Our starting design is an antibody Fv directed at the hydrogenase maturation factor HypA from Polaromonas naphthalenivorans.

The target: MHEASLAGGILKLVEDAARREAFQRVTVLRLEVGQLAGVELRALKFALEAIAPGTALDGARLEFEEPAGQAWCMACSQTVPLAARGMACTGCGSYQLQPTGGTELRVMDMLVADE

The starting binder: VH: EVQLVESGGGLVQPGGSLRLSCAASGFTFSDYRMNWVRQAPGKGLEWVGEIRRFVNDGTTHYAESVKGRFTISRDDSKNSLYLQMNSLKTEDTAVYYCARSTRIVGIEGGSFYHFDPWGQGTTVTVSS VL: DIVMTQTPLSLSVTPGQPASISCKSSQSVTDPYGHKYLNWVLQKPGQSPQRLIYEASKRFSGVPDRFSGSGSGTDFTLKISRVEAEDVGVYYCMQTYRLYTFGQGTKLEIK

Predicted complex (target, then binder):
Amino acid sequence: MHEASLAGGILKLVEDAARREAFQRVTVLRLEVGQLAGVELRALKFALEAIAPGTALDGARLEFEEPAGQAWCMACSQTVPLAARGMACTGCGSYQLQPTGGTELRVMDMLVADE
Amino acid sequence: EVQLVESGGGLVQPGGSLRLSCAASGFTFSDYRMNWVRQAPGKGLEWVGEIRRFVNDGTTHYAESVKGRFTISRDDSKNSLYLQMNSLKTEDTAVYYCARSTRIVGIEGGSFYHFDPWGQGTTVTVSS
Amino acid sequence: DIVMTQTPLSLSVTPGQPASISCKSSQSVTDPYGHKYLNWVLQKPGQSPQRLIYEASKRFSGVPDRFSGSGSGTDFTLKISRVEAEDVGVYYCMQTYRLYTFGQGTKLEIK
Repeated sequence: MHEASLAGGILKLVEDAARREAFQRVTVLRLEVGQLAGVELRALKFALEAIAPGTALDGARLEFEEPAGQAWCMACSQTVPLAARGMACTGCGSYQLQPTGGTELRVMDMLVADE
Repeated sequence: EVQLVESGGGLVQPGGSLRLSCAASGFTFSDYRMNWVRQAPGKGLEWVGEIRRFVNDGTTHYAESVKGRFTISRDDSKNSLYLQMNSLKTEDTAVYYCARSTRIVGIEGGSFYHFDPWGQGTTVTVSS
Repeated sequence: DIVMTQTPLSLSVTPGQPASISCKSSQSVTDPYGHKYLNWVLQKPGQSPQRLIYEASKRFSGVPDRFSGSGSGTDFTLKISRVEAEDVGVYYCMQTYRLYTFGQGTKLEIK
């Protein structure tokens, strides 16, 4: 599953950071997932919660920032809001769109239990 | 919800002693460094000291203005932080806050401490 | 000890106008990797202090984007692009490089 693989990758990044910065447990994991990142947030949250037990993410609260989708419409030569990939330009109905915002998918940072 | 509540403030004469308490709730108290910060009337914030986790030997550090007179301790079984103040001076008059040290780790490295939450404070007045 | 010096100590600002607060440390609070151990803290009237900015420029969740921090080494600045009534209070810089030291505070008032 796409979100299950992402959750595994996020956990790897967190556990690599735990070794480098000498912590064992995250209390809040802060993620940035844009509207155009191609990620279903409920599924990602579920996947992270499912793999968390026994790891550095065990019991961690998940916080999501959801940058709004934006795209350049080549047909009407303007930037338009875009709620999801595959949708048409809200101004003219064209599908000739190039995303300009909302594609983020990253770990922002994490609050940890002190060591 | 994460809370810190200070108590034990009051009026005391110079040379006297007073013990402050800070009750913690809503988080695993033993996992965090804890701090005391004070604020004299009409003045700015002054860090008083810290106590680290018992897994880190419970090391304490103090501001120079209070070394040798103040002692910070913690009781993890009671989720409580304490400040024992001896040989009190009029310049120790302040609102005393407890504050939890919270550590933010960047994915690219670095550890960044900040205080969150803060308690609402307890007032100590040292006056003849 | 690292001494933190803020200027000005008091500001009166017309609503909607910018404000700028300077913080200088007596020694560098930036490590060799470029990590900046400087926080900004706000104390609103009658309230306990609250977190605002960490690592010189990073806003905590819920902090409006009109707040921005910058600087490195020994010189840091907090800017408010458009001051609002809710921004009233005392702003402190705080170094976290070696233990903790606050600046004297800068009181922000509305004209």

Numbering runs sequentially along each chain. The heavy-chain CDR3 lies along a target strand, its Arg103 and Val105 making backbone hydrogen bonds with target Val112 and Met110. Heavy-chain CDR1 and CDR2 sit by the target's acidic tail, Asp114 and Glu115. Every structure and outcome here comes from computation, and none from an assay.

## Candidate 1

Heavy-chain Arg53→Asn + Ile104→Trp + Tyr113→Lys + light-chain Arg59→Asp is predicted to leave binding as is. The tryptophan spreads onto target Arg30 and Met110, and the lysine pairs with target Glu115. But hydrogen bonds to target Glu21 and Asp109 disappear, perhaps cancelling those gains. We keep the starting design as the parent sequence, which changes only when a candidate beats it.

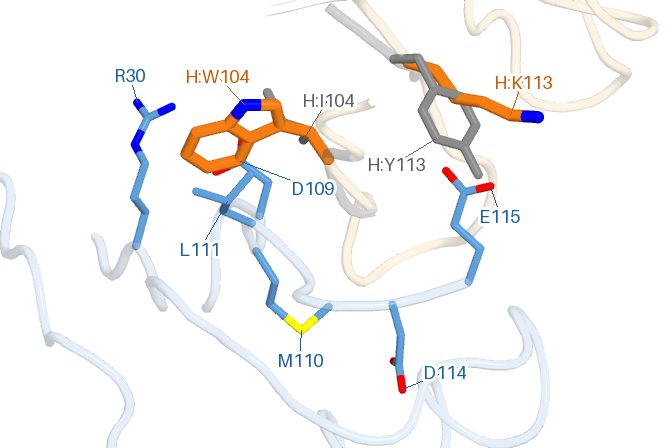
Heavy-chain Ile104→Trp + Tyr113→Lys, with old side chains gray, new ones orange, and target residues including Arg30, Leu111 and Glu115 blue. Dashes in these pictures mark polar contacts in a single prediction; a bond that most other predictions lack is treated as absent in the text.

## Candidate 2

Following heavy-chain Asp31→Ser + Asn56→Asp, the binder is expected to hold about as tightly as the parent sequence. Position 31 trades its salt bridge with target Arg25 for a backbone hydrogen bond with target Asp114, so that bridge seems dispensable. The new aspartate finds no lasting partner.

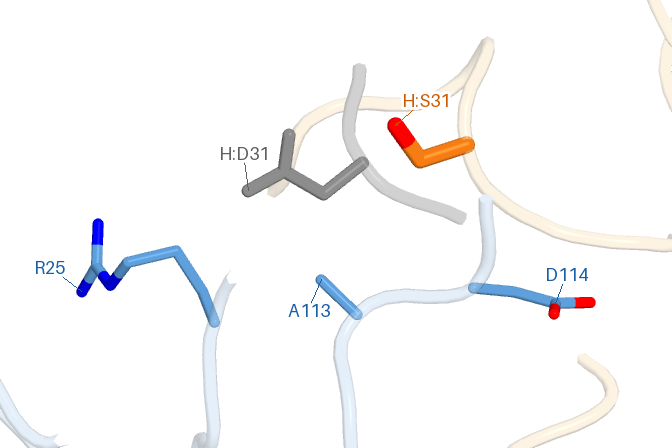
Heavy-chain Asp31→Ser beside target Arg25, Ala113 and Asp114.

## Candidate 3

With heavy-chain Asp31→Trp + Ser111→Arg, predicted binding stays put. The tryptophan rests against target Arg25 and Ala113, replacing a charge pair with packing, while the arginine gives up serine's hydrogen bond to target Glu21. The added bulk brings no net benefit.

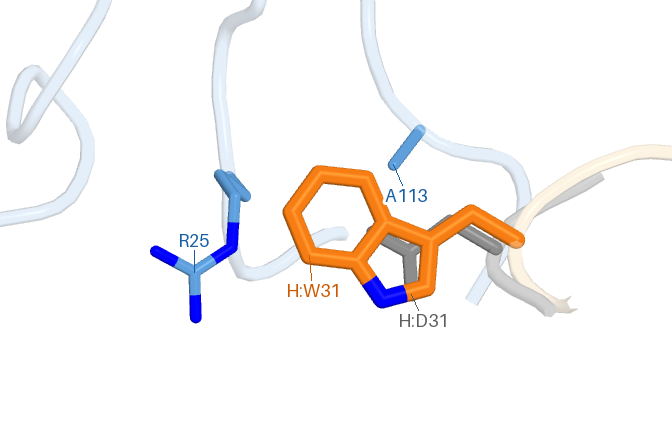
Heavy-chain Asp31→Trp with target Arg25 and Ala113.

## Candidate 4

Heavy-chain Asp31→Ser + Ile107→Pro strengthens modelled binding. Isoleucine meets target Leu13 and Val107, whereas proline settles against target Val107 and Met108, and its ring may steady the loop. The serine loses the bridge to target Arg25, while heavy-chain Arg103 gains one to target Asp114. Since the same serine appears in neutral candidate 2, proline is the likelier contributor, though it isn't tested alone. Both substitutions enter the parent sequence.

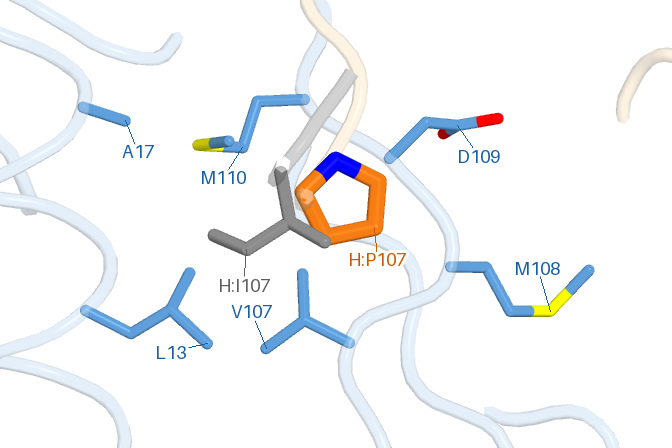
Heavy-chain Ile107→Pro among target Leu13, Val107, Met108 and Met110.

## Candidate 5

Following heavy-chain Gly109→Thr + light-chain Arg59→Tyr, the binder is predicted to hold slightly less tightly. Threonine, like glycine, only grazes target Arg20 and Glu21, and tyrosine preserves a backbone hydrogen bond to target Arg30. Elsewhere, some packing against target Met110, Ala113 and Asp114 is lost. Possibly a branched residue restricts a turn that suits glycine.

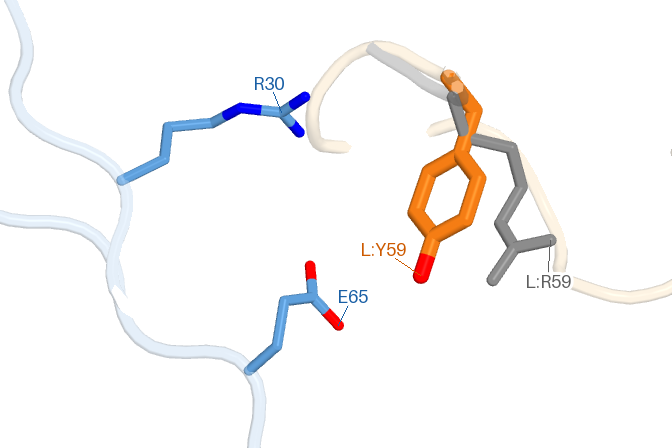
Light-chain Arg59→Tyr near target Arg30 and Glu65.

## Candidate 6

For heavy-chain Tyr32→Val + Gly106→Met, computed binding holds level. The smaller valine largely lets go of target Ala113, and methionine only skims the target. Heavy-chain Ser31 picks up hydrogen bonds to the target's tail, which may compensate.

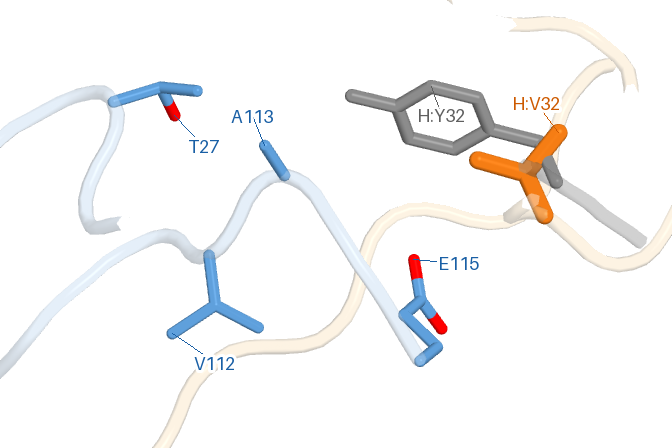
Heavy-chain Tyr32→Val with target Val112, Ala113 and Glu115.

## Candidate 7

Heavy-chain Ser31→Arg + Glu108→Asp leaves predicted binding essentially unchanged. The arginine forms a salt bridge with target Asp114, but heavy-chain Arg53 and Arg103 lose their hold on that residue. It looks as though the positive charges simply trade places. The shortened acid at 108 loses a glancing contact with target Arg20.

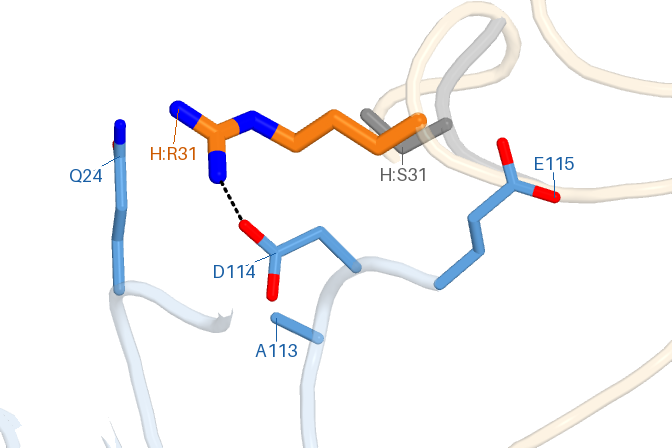
Heavy-chain Ser31→Arg beside target Ala113, Asp114 and Glu115.

## Candidate 8

Following heavy-chain Arg103→Trp + Glu108→Gln + Gly110→His + light-chain Phe60→Tyr, the binder is expected to hold far less tightly. The complex can't be placed reliably, so we have only the old contacts to read. Heavy-chain Arg103 ties together target Glu21, Ala22, Val112 and Asp114, and heavy-chain Gly110 bonds to target Glu21 through its backbone. The other two positions hardly reach the target. Disturbing the arginine or glycine is therefore a plausible cause, but we can't separate the four substitutions.

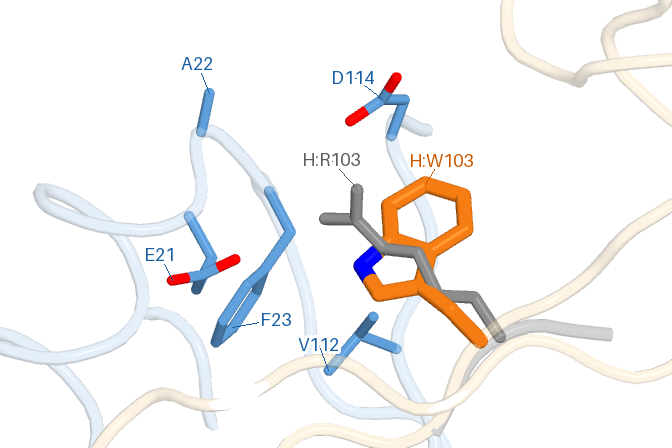
Heavy-chain Arg103→Trp with target Glu21, Ala22, Val112 and Asp114.

## Candidate 9

With heavy-chain Ser31→Asp + Arg53→Lys + Ile104→Arg + Pro107→Leu, predicted binding goes down. Aspartate recovers the bridge to target Arg25, and lysine keeps arginine's contacts with target Asp114. The new arginine at 104 pairs with target Asp109 but approaches the positive target Arg30. Leucine returns to the contacts of the original isoleucine. Charge repulsion, a looser loop without proline, or both could be responsible.

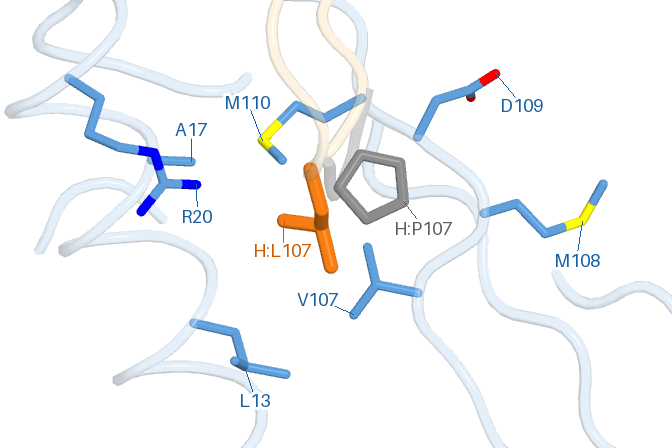
Heavy-chain Pro107→Leu among target Leu13, Arg20 and Val107.

## Candidate 10

Heavy-chain Gly109→Trp + Tyr113→His weakens modelled binding. Tryptophan gains packing against target Arg20, while histidine bonds to target Glu115 in place of tyrosine's partner, Asp114. Heavy-chain Arg53 and Arg103 also lose interactions with that aspartate. The cost may lie in this rearrangement, or in again replacing the glycine.

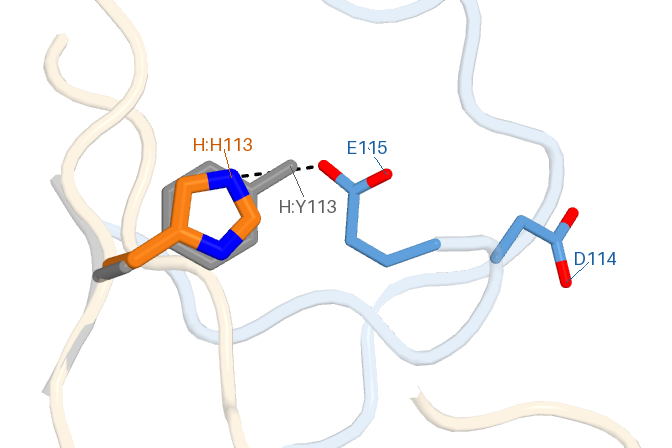
Heavy-chain Tyr113→His beside target Asp114 and Glu115.

## Candidate 11

Following heavy-chain Val55→Lys + light-chain Phe60→Leu, the binder is predicted to hold more tightly. Lysine just reaches target Glu115, where valine has no stable contact, and leucine brushes target Arg30 much as phenylalanine does. Positive charge near the acidic tail might help, but the contacts don't really explain the gain. Both substitutions are carried forward.

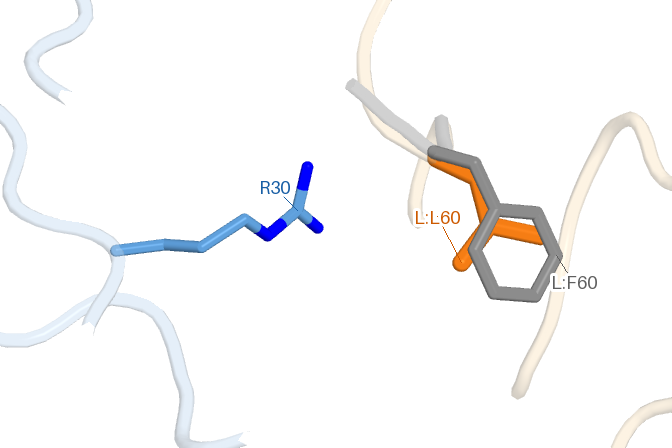
Light-chain Phe60→Leu near target Arg30.

## Candidate 12

For heavy-chain Arg52→Gly + Asn56→Lys + Ser101→Leu + light-chain His35→Tyr, computed binding stays where it is. The lysine adds a hydrogen bond to the backbone of target Glu115. The other three positions have no persistent target contact before or after, which may be why they tolerate such different side chains.

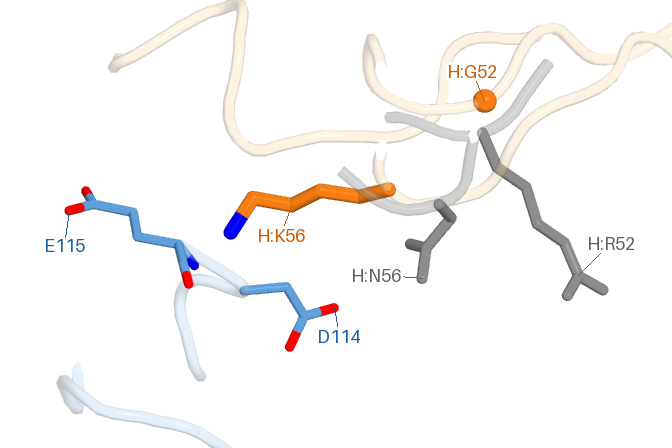
Heavy-chain Asn56→Lys + Arg52→Gly with target Asp114 and Glu115.

## Candidate 13

Heavy-chain Asn56→Lys + light-chain Leu60→Phe weakens predicted binding. The lysine gains a salt bridge with target Glu115, and phenylalanine, like leucine, only grazes target Arg30, so the contacts offer no explanation. Because this lysine is tolerated in candidate 12 and leucine arrives with the gain in candidate 11, suspicion falls on losing the leucine.

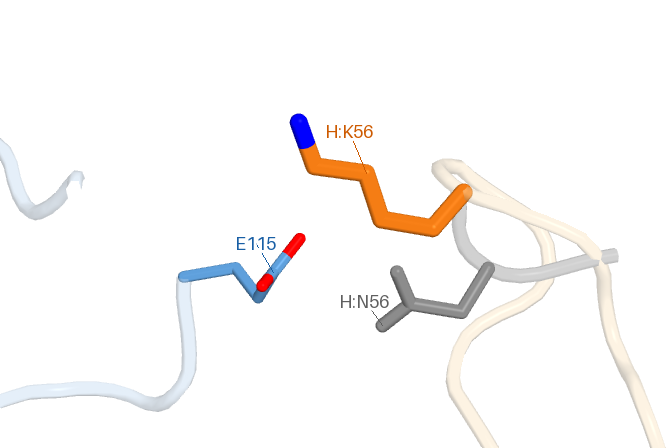
Heavy-chain Asn56→Lys beside target Glu115.

## Candidate 14

Following heavy-chain Ser31→Thr + light-chain Arg59→Tyr, expected binding is about as tight as for the parent sequence. Threonine drops a hydrogen bond to target Glu115 but keeps the backbone bond with target Asp114, and tyrosine keeps the one to target Arg30. Contacts made through the backbone probably leave some freedom in the side chain.

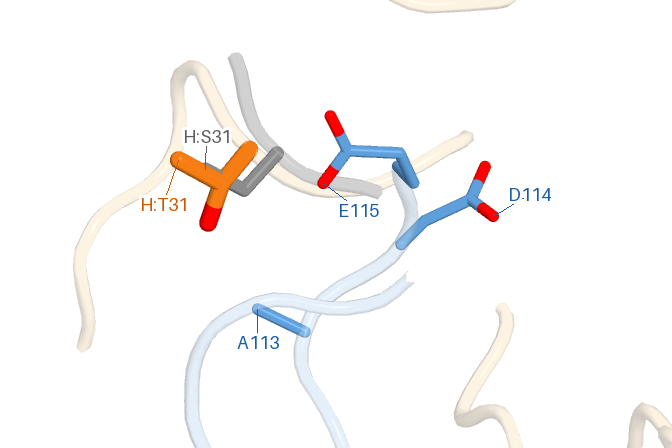
Heavy-chain Ser31→Thr with target Ala113, Asp114 and Glu115.

## Candidate 15

With heavy-chain Arg53→Ile + Asp57→Ser + Ile104→Val + Gly106→Gln, predicted binding goes up. Isoleucine surrenders arginine's bonds to target Asp114 but still rests on target Glu115. Valine covers target Asp109 and Leu111 with less bulk, glutamine skims the strand, and serine removes a negative charge without engaging the target. Heavy-chain Pro107 shifts from target Met108 to Met110 and gains a backbone hydrogen bond to target Arg20. The loop may be seating better, though no single substitution can take the credit. We keep all four.

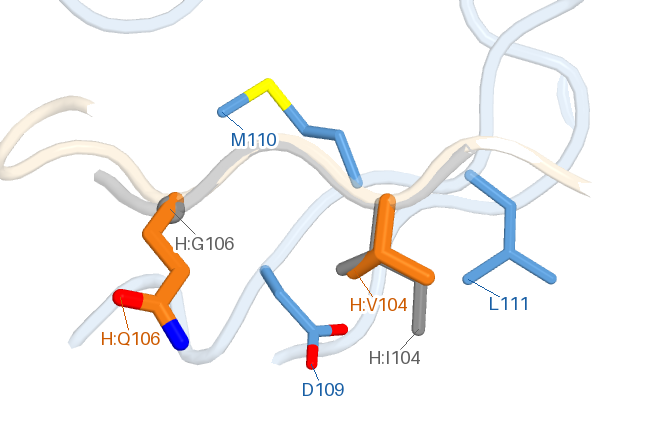
Heavy-chain Ile104→Val + Gly106→Gln along target Asp109, Met110 and Leu111.

## What the target asks for

Candidate 15 is our best design overall, with far better predicted binding than the start.

Its sequence: VH: EVQLVESGGGLVQPGGSLRLSCAASGFTFSSYRMNWVRQAPGKGLEWVGEIRIFKNSGTTHYAESVKGRFTISRDDSKNSLYLQMNSLKTEDTAVYYCARSTRVVQPEGGSFYHFDPWGQGTTVTVSS VL: DIVMTQTPLSLSVTPGQPASISCKSSQSVTDPYGHKYLNWVLQKPGQSPQRLIYEASKRLSGVPDRFSGSGSGTDFTLKISRVEAEDVGVYYCMQTYRLYTFGQGTKLEIK

It carries heavy-chain Asp31→Ser + Arg53→Ile + Val55→Lys + Asp57→Ser + Ile104→Val + Gly106→Gln + Ile107→Pro, together with light-chain Phe60→Leu.

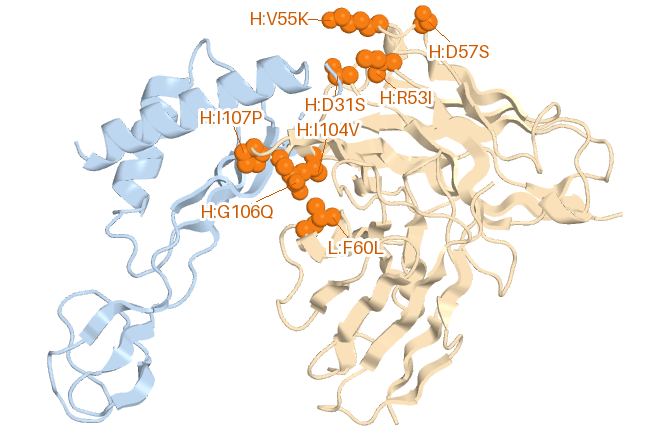
The whole final complex, with the target pale blue, the binder pale orange, and side chains that differ from the start as orange spheres.

So what do the predictions favor? At the centre is a heavy-chain CDR3 that pairs its backbone with target Met110 and Val112 and covers the nearby surface with compact side chains: Thr102, Val104, Val105 and Pro107. Around it, heavy-chain Arg33, Arg103 and Tyr113 offer positive charge or hydrogen bonds to target Asp114, while heavy-chain Gly110 and Ser111 hold target Glu21. Light-chain Tyr54, Arg59 and Ser61 add hydrogen bonds to target Asp109, Arg30 and Glu63. At the rim, heavy-chain Lys55 and light-chain Leu60 are favored as a pair, and heavy-chain position 31 accepts many side chains.

The cautions are inferences, since every candidate combines substitutions. In the heavy chain, the predictions favor keeping Arg103, Pro107, Tyr113 and the glycines at 109 and 110, and avoiding positive charge at 104, next to target Arg30. Extra salt bridges to the tail bring no dependable gain, so they appear to matter less than a well-seated loop along the strand.